Changes to a nanobody against ribosomal protein uS12m

The target is small ribosomal subunit protein uS12m from Ditrysia.

Target sequence: MASLAQMHRTGPHIKKRKSRNPLNGNPFAKGVVLKTVIKKPKKPNSANRKCVLVRLSNGKEMVAYIPGIGHNLQEHNVVLVRVGRLKDCPGVKLKCVRGKHDLSHVIKQKA

Starting nanobody, numbered sequentially like the target: DVQLQASGGGSVQAGGSLRLSCVASQNIVIDNPMGWYRQVPGSQRERVALILGRRAYYAGSVEGRFTISRDNAKNSIYLQMNNLKPEDSAVYYCRAYADPSYWGQGTQVTVSS

Modelled complex:
């Protein structure tokens, strides 16, 4: 560790020199689904994570996790994403928000 | 309350062109993704074009023939449809991806063979 400023950049160090927020301080962003992807978590015996590769309004491409069971997202659907890192899946720093745009709520099982 | 007014539909021979317009009653076009859908009776709406930021995205069936564009000053989006085919006949709807989404009322496009 070279300095106090650097202590948080090479890992969880000073975050203001380059934003760690993948949405540049915004809590949400809208994106276009480019393709569906399956991410395998690092832990053995963990379920695969259903994700989408999205392109945001600024042109940046990022992977977003789809929380919950089931989805019908297709290429060129629009989703709302928020900051939400999956610790088990490197490179997944966003989560989709259910019930917004083209991502429906999880289908509930009822008697 | 935002209203989207779609227009520009009509009848055209195969190989022809039409330009659809969608005008918003409020200034929402600059801030939101915008899209065009189409629907044939008895089927679900199909996404045909989408604009988000500076990029446009198209269904494979229309890529190379249709062009979506946006005019922020006029609160409008457009769909230029070239080399039209009978299978392009449908009611075309515009959509603003606000929260909640807003939809236009539709404009009929009919392509004769």
């Amino acid at each position: 560790m070279a300095s106090l400023a650097q202590m948080h950049r090479t890992g969880p160090h000073i975050k203001k020199r380059k934003s760690r927020n993948p949405l540049n301080g915004n809590p949400f962003a809208k994106g276009v689904v480019l393709k569906t992807v399956i991410k395998k978590p690092k832990k053995p015996n963990s379920a695969n994570r259903k994700c989408v590769l999205v392109r945001l309004s600024n042109g940046k491409e990022m992977v977003a996790y789809i929380p919950g069971i089931g989805h019908n997202l297709q290429e060129h659907n629009v989703v709302l994403v928020r900051v939400g890192r999956l610790k088990d899946c490197p490179g997944v720093k966003l989560k989709c928000v259910r019930g917004k745009h083209d991502l429906s709520h999880v289908i509930k099982q009822k008697a | 309350d935002v209203q989207l007014q779609a227009s520009g539909g009509g009848s055209v021979q195969a190989g022809g062109s039409l330009r659809l317009s969608c005008v918003a009653s409020q200034n929402i076009v600059i801030d939101n993704p915008m899209g065009w859908y189409r629907q044939v009776p008895g089927s679900q709406r199909e996404r045909v074009a989408l604009i988000l930021g500076r990029r446009a995205y198209y269904a494979g069936s229309v890529e190379g023939r249709f062009t979506i564009s946006r005019d922020n000053a006029k609160n409008s989006i457009y769909l230029q449809m070239n080399n039209l085919k009978p299978e392009d006949s449908a009611v075309y709807y515009c959509r603003a991806y606000a929260d909640p989404s807003y939809w236009g009322q539709g404009t009929q496009v009919t392509v004769s063979s």

All structures and outcomes here were computed, not measured, with each change judged at a predicted interface.

1. Carrying glutamate in place of Arg55 in CDR2, the binder formed a weaker predicted interaction than the starting design. The arginine had rested against the target's own Arg55 despite their like charges. Glutamate kept that contact but made no salt bridge, so the apparently favorable charge reversal brought no new pairing.

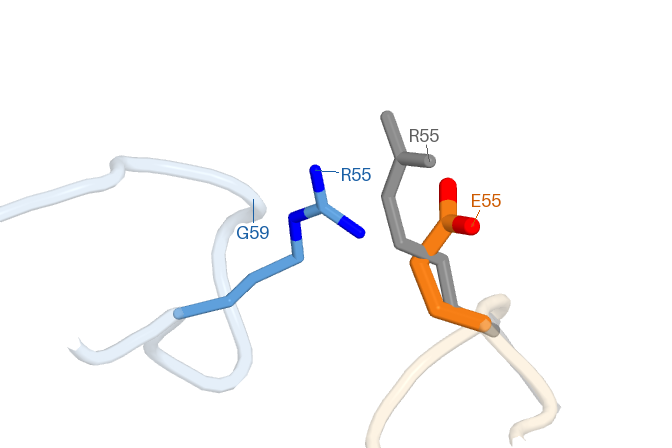
Glutamate in place of binder Arg55 near target Arg55 and Gly59, with the old side chain gray, the new one orange and target residues blue. In every panel, a dashed line is a polar contact in that particular model; the text follows the consensus of the predictions, so the two can differ.

2. Predicted binding by the variant with serine in place of Gly53 trailed the starting design badly. This CDR2 glycine only grazed target Ser57, yet serine left no reliable model of the complex. The loop may need glycine's small size or backbone freedom.

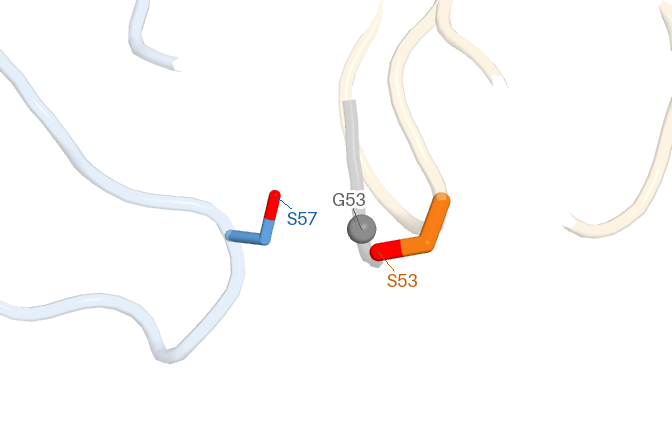
Serine in place of binder Gly53, beside target Ser57.

3. The variant with threonine in place of Leu52 was a much weaker binder in the prediction. The CDR2 leucine had covered target Gly31, Val32, Leu56 and Ser57, whereas the variant could not be placed with confidence. A shorter, more polar side chain probably could not fill this partly hydrophobic patch.

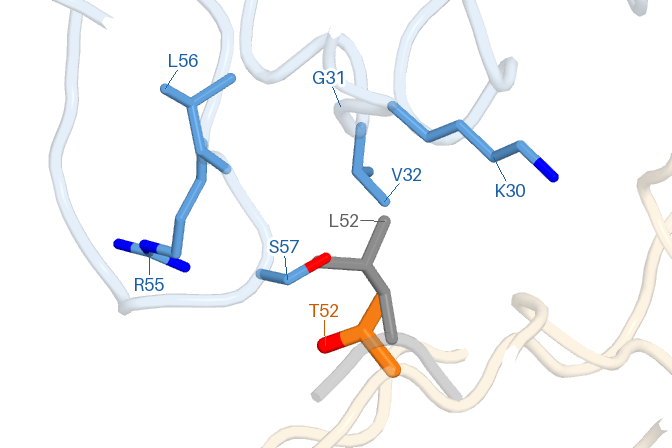
Threonine in place of binder Leu52, overlaid on the earlier pose by target Gly31, Val32, Leu56 and Ser57.

4. Serine in place of Leu52, together with aspartate in place of Tyr97, yielded a far looser predicted binder, with no dependable pose. Tyr97 in CDR3 had lain against target Val78 and His101 while its backbone hydrogen-bonded to target Lys30. Two large packing side chains became small and polar at once, so either change could have been responsible.

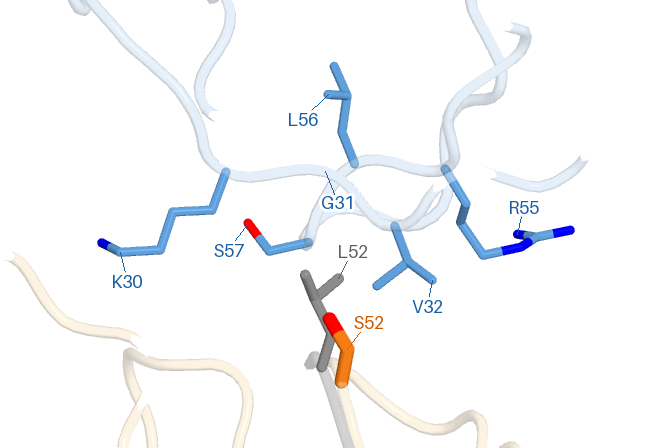
Serine in place of binder Leu52, near target Gly31, Val32, Leu56 and Ser57.

5. On this prediction, serine in place of Arg95 and valine in place of Tyr97 made binding much weaker. No convincing complex emerged. The CDR3 pair removed both the arginine that formed a salt bridge with target Asp102 and the ring that covered Val78 and His101.

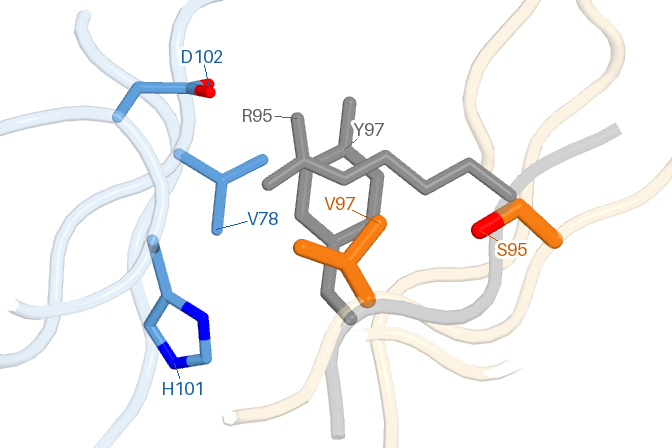
Serine and valine in place of binder Arg95 and Tyr97, with target Val78, His101 and Asp102.

6. With arginine in place of Ile30 in CDR1, the predicted affinity rose, and this variant became the working design. Neither side chain touched the target consistently, and binder Leu52 actually lost its contact with target Val32. The contacts did not explain the gain.

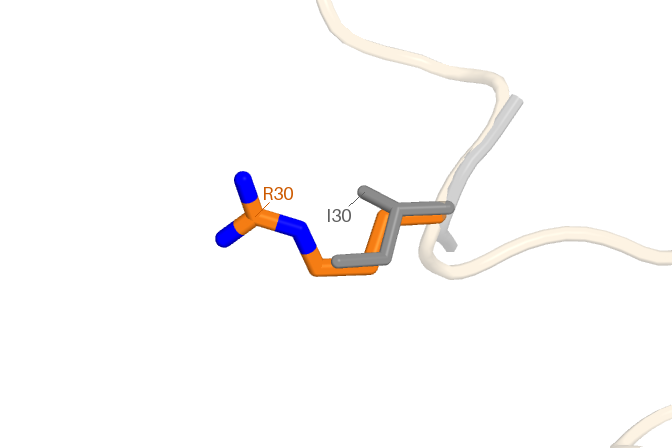
Arginine in place of binder Ile30, with no target residue close enough to be drawn.

7. Carrying tyrosine in place of Asp99 in CDR3, the binder made a far weaker modelled interaction than the working design. The aspartate had formed a salt bridge with target Lys100, while tyrosine merely leaned on that lysine. Packing apparently could not make up for the lost charge pair.

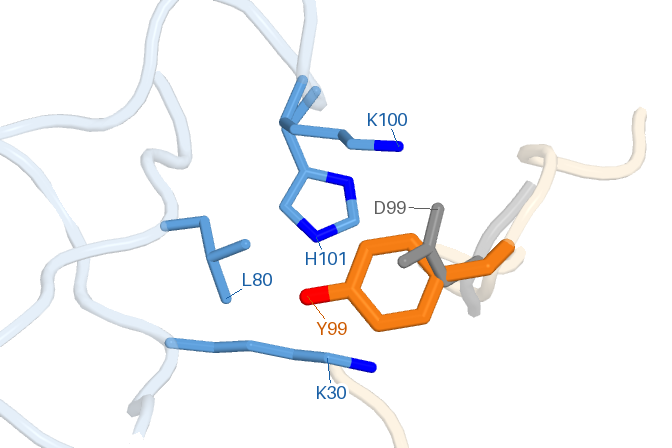
Tyrosine in place of binder Asp99, near target Lys30, Leu80, Lys100 and His101.

8. Computed binding with leucine in place of Tyr57 fell well behind the working design. Like the CDR2 tyrosine, leucine contacted target Val32 and His76, but it could not hydrogen-bond to target Arg55. Extra packing by binder Pro33 and Leu52 did not compensate, suggesting that the hydroxyl, the broad ring or both mattered.

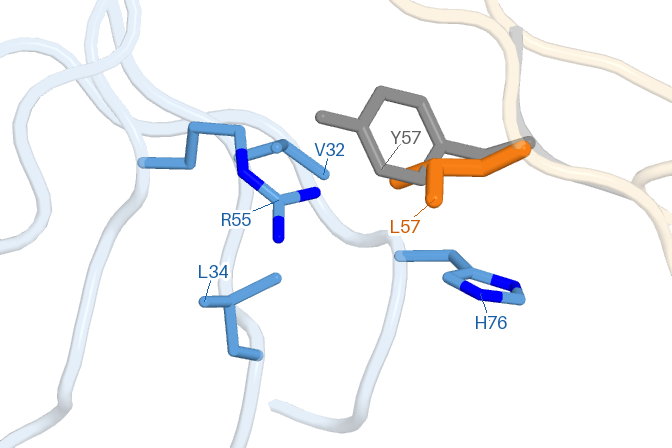
Leucine in place of binder Tyr57, among target Val32, Leu34, Arg55 and His76.

9. The variant with isoleucine in place of Ala56 and asparagine in place of Asp99 was predicted to be a much weaker binder. Position 56 in CDR2 made no lasting contact either way, while neutral asparagine reduced the salt bridge with target Lys100 to a glancing touch. Binder Leu52 also traded target Leu56 for Val32. The lost charge was a plausible cause, though it was not isolated.

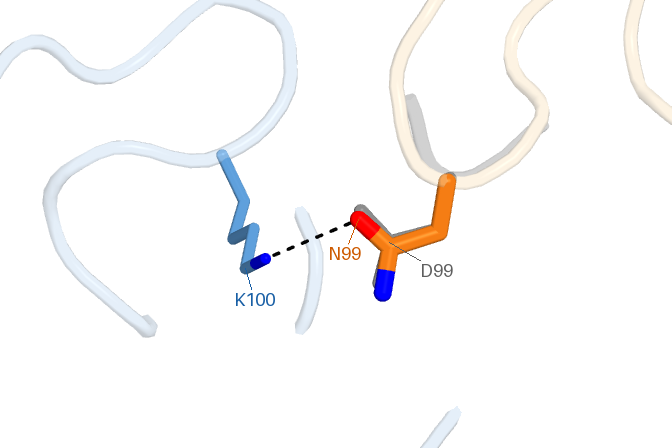
Asparagine in place of binder Asp99, beside target Lys100.

10. Histidine in place of Pro33, with proline in place of Ala98, gave a far looser binder in the model and no trustworthy pose. Pro33 in CDR1 had sat against target Lys30, and Ala98 in CDR3 had brushed Lys30 and His101. Removing one proline and adding another may have reshaped both loops.

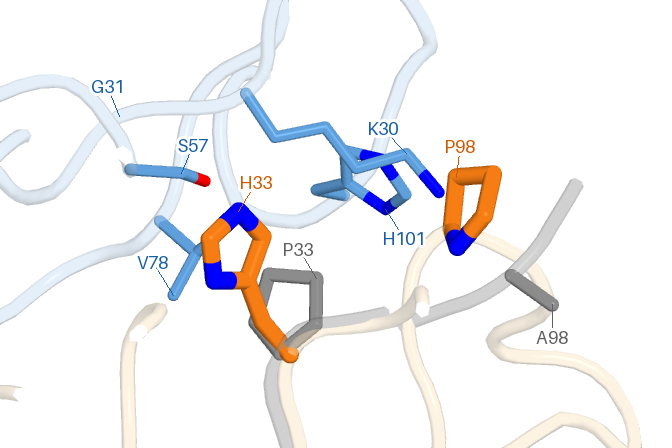
Histidine and proline in place of binder Pro33 and Ala98, overlaid on the earlier pose near target Lys30, Val78 and His101.

11. By this calculation, leucine in place of both Ala56 and Ala98 made binding much weaker. The complex could no longer be modelled reliably. Of the two alanines, only Ala98 had touched the target, so crowding near target Lys30 was possible, although position 56 could not be excluded.

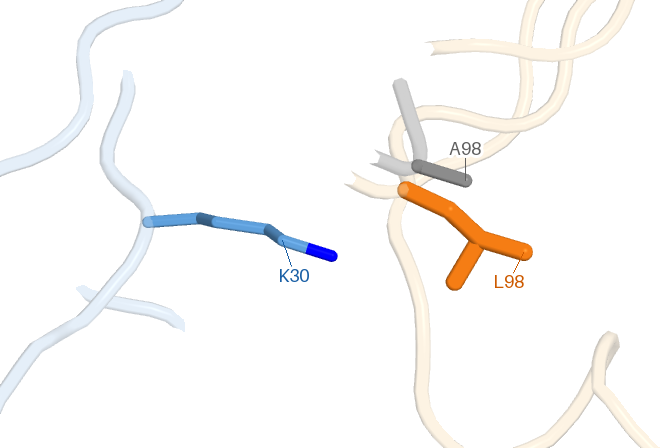
Leucine in place of binder Ala98, beside target Lys30.

12. With phenylalanine in place of Leu52 and proline in place of Gly53, the computed affinity fell below that of the working design. The ring reached target Lys30 and kept Gly31 and Ser57 but lost Leu56, while proline pressed against Ser57. Proline's rigid backbone may have altered how the neighboring ring sat.

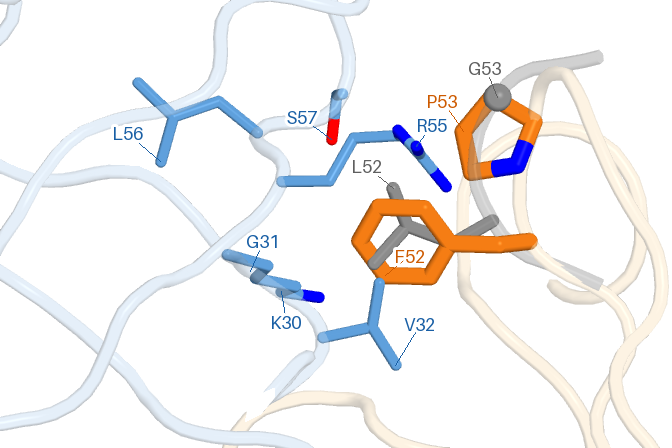
Phenylalanine and proline in place of binder Leu52 and Gly53, near target Lys30, Gly31, Leu56 and Ser57.

13. Carrying valine in place of Ile28 and phenylalanine in place of Leu52, the binder formed a stronger predicted interaction, and both changes entered the working design. With Gly53 intact, the ring gave up target Gly31, kept Leu56 and Ser57, and added Lys30 and Val32. Binder Pro33 also reached target Val78. Position 28 in CDR1 had no steady contact before or after, so broader packing by the ring was the likelier, but unproven, explanation.

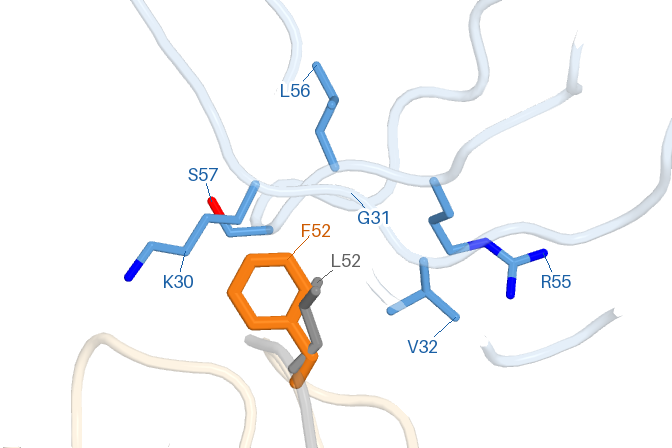
Phenylalanine in place of binder Leu52, against target Lys30, Val32, Leu56 and Ser57.

14. Modelled binding with leucine in place of Phe52 and serine in place of Asp99 trailed the working design. Leucine touched only target Gly31 and Ser57, giving up Lys30, Val32 and Leu56. Asp99 had no stable contact in this working design, and serine just skimmed target His101, so the reduced packing at position 52 seemed the more likely cause.

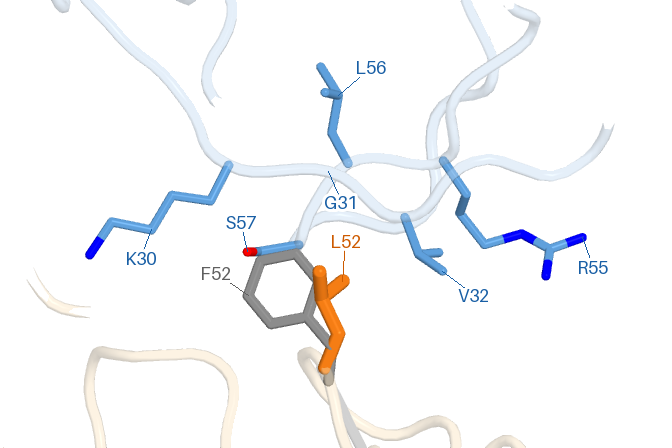
Leucine in place of binder Phe52, near target Gly31, Val32, Leu56 and Ser57.

15. The variant with phenylalanine in place of Tyr97 and serine in place of Pro100 was a stronger predicted binder and became the working design. Phenylalanine kept all of tyrosine's contacts, and serine lightly touched target His101, where proline had made no regular contact. New backbone hydrogen bonds ran from binder Ala98 to target Lys30 and His101, and from binder Asp99 to target Lys100. Removing proline may have let CDR3 settle against the target, but neither change was tested alone.

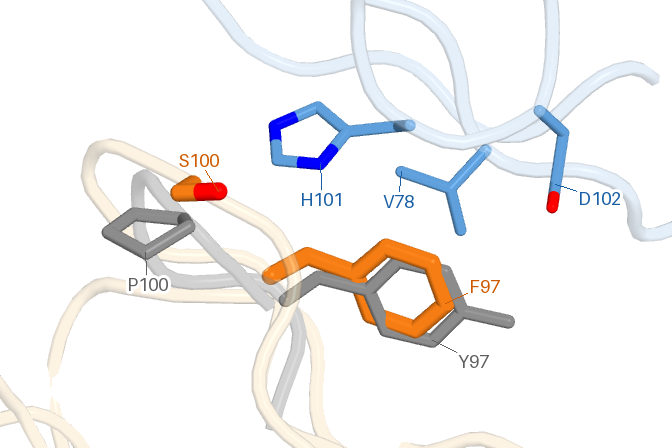
Phenylalanine and serine in place of binder Tyr97 and Pro100, with target Val78, His101 and Asp102.

16. Leucine in place of Gly53, combined with histidine in place of Tyr57, produced a far looser computed binder. Leucine made fuller contact with target Ser57, but histidine kept only target His76, losing Val32 and the hydrogen bond to Arg55. Binder Phe52 also lost target Lys30, and binder Ala98 its bond to target His101. Either change could have unsettled the fit.

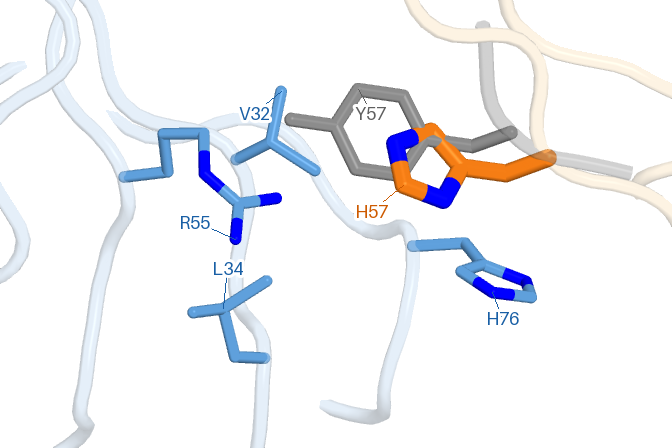
Histidine in place of binder Tyr57, near target Val32, Leu34, Arg55 and His76.

17. In the model, aspartate in place of Pro33 and glutamine in place of Phe97 weakened binding greatly, leaving no credible pose. Both original residues had rested on target Val78, so polar replacements probably suited that hydrophobic spot poorly.

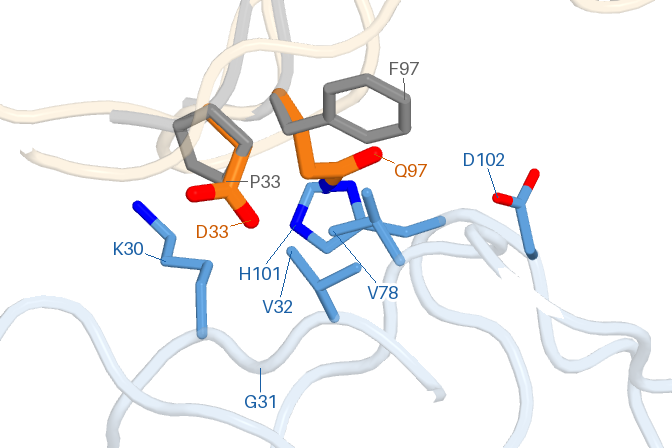
Aspartate and glutamine in place of binder Pro33 and Phe97, overlaid on the earlier pose near target Lys30, Val78 and His101.

18. With leucine in place of Phe52 and valine in place of Phe97, the expected affinity dropped. Leucine exchanged target Lys30 for Gly31, and valine kept the same partners as the ring it replaced. However, the backbone bonds from binder Ala98 to target His101 and binder Asp99 to target Lys100 disappeared. The smaller side chains may have supported the loops less well.

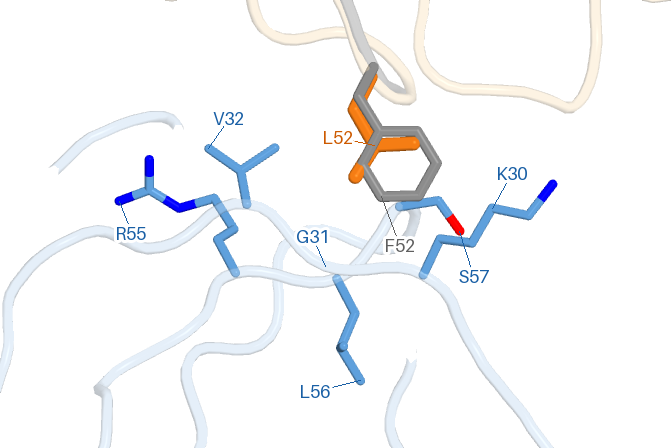
Leucine in place of binder Phe52, by target Lys30, Gly31, Val32, Leu56 and Ser57.

19. Carrying aspartate in place of Pro33 and proline in place of Ser100, the binder made a much weaker predicted interaction. Aspartate gained a salt bridge with target Lys30 but left Val78, and proline lost the light touch on target His101. Binder Asn32 no longer hydrogen-bonded to Lys30, and binder Ala98 lost both backbone bonds. These losses apparently outweighed the salt bridge and new hydrogen bonds from binder Tyr37 and Tyr58 to target Asp102 and His76, respectively.

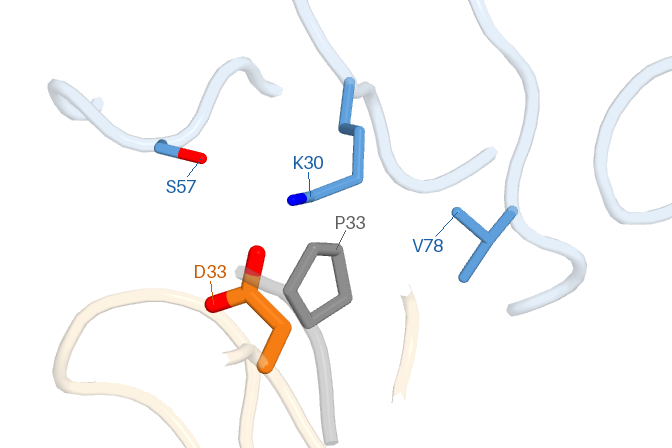
Aspartate in place of binder Pro33, near target Lys30, Ser57 and Val78.

The best design was variant 15, carrying Val28, Arg30, Phe52, Phe97 and Ser100. It had a confidently modelled interface and was predicted to bind far better than the starting nanobody.

Final sequence: DVQLQASGGGSVQAGGSLRLSCVASQNVVRDNPMGWYRQVPGSQRERVALIFGRRAYYAGSVEGRFTISRDNAKNSIYLQMNNLKPEDSAVYYCRAFADSSYWGQGTQVTVSS

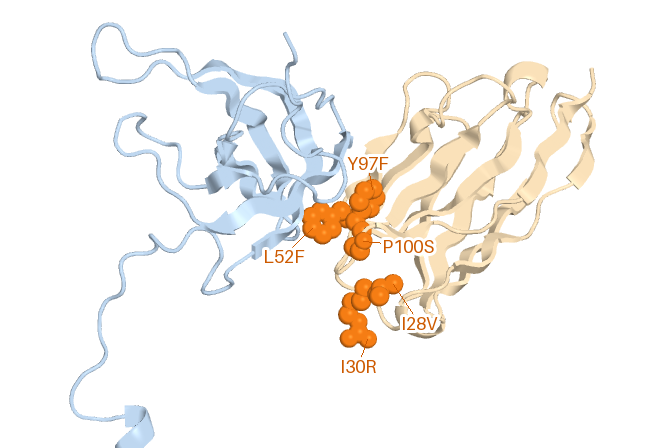
The final complex, with the target pale blue, the binder pale orange and side chains that differ from the start as orange spheres.

Against this target, the predictions favor hydrophobic cover over the strands bearing Val32, Leu56 and Val78, supplied by binder Pro33, Leu50 and phenylalanines at 52 and 97. They favor tyrosine at binder position 57, which both packs and hydrogen-bonds to target Arg55. Around that core, the best design paired binder Arg95 with target Asp102, Asn32 with target Lys30, and framework Arg47 with the backbone of target Glu75. Its CDR3 backbone bonded to target Lys30, Lys100 and His101, with alanine at 98, aspartate at 99 and serine at 100. Arginine was also favored at binder position 30, for reasons the contacts did not reveal.

The predictions argue against small or polar residues at binder positions 52 and 97, and against replacing Pro33, Gly53, Tyr57, Ala98 or Asp99, though several of these were changed only in pairs. They also give no support to adding acids simply because a target lysine or arginine is nearby, since no variant with a new acid at binder position 33 or 55 improved.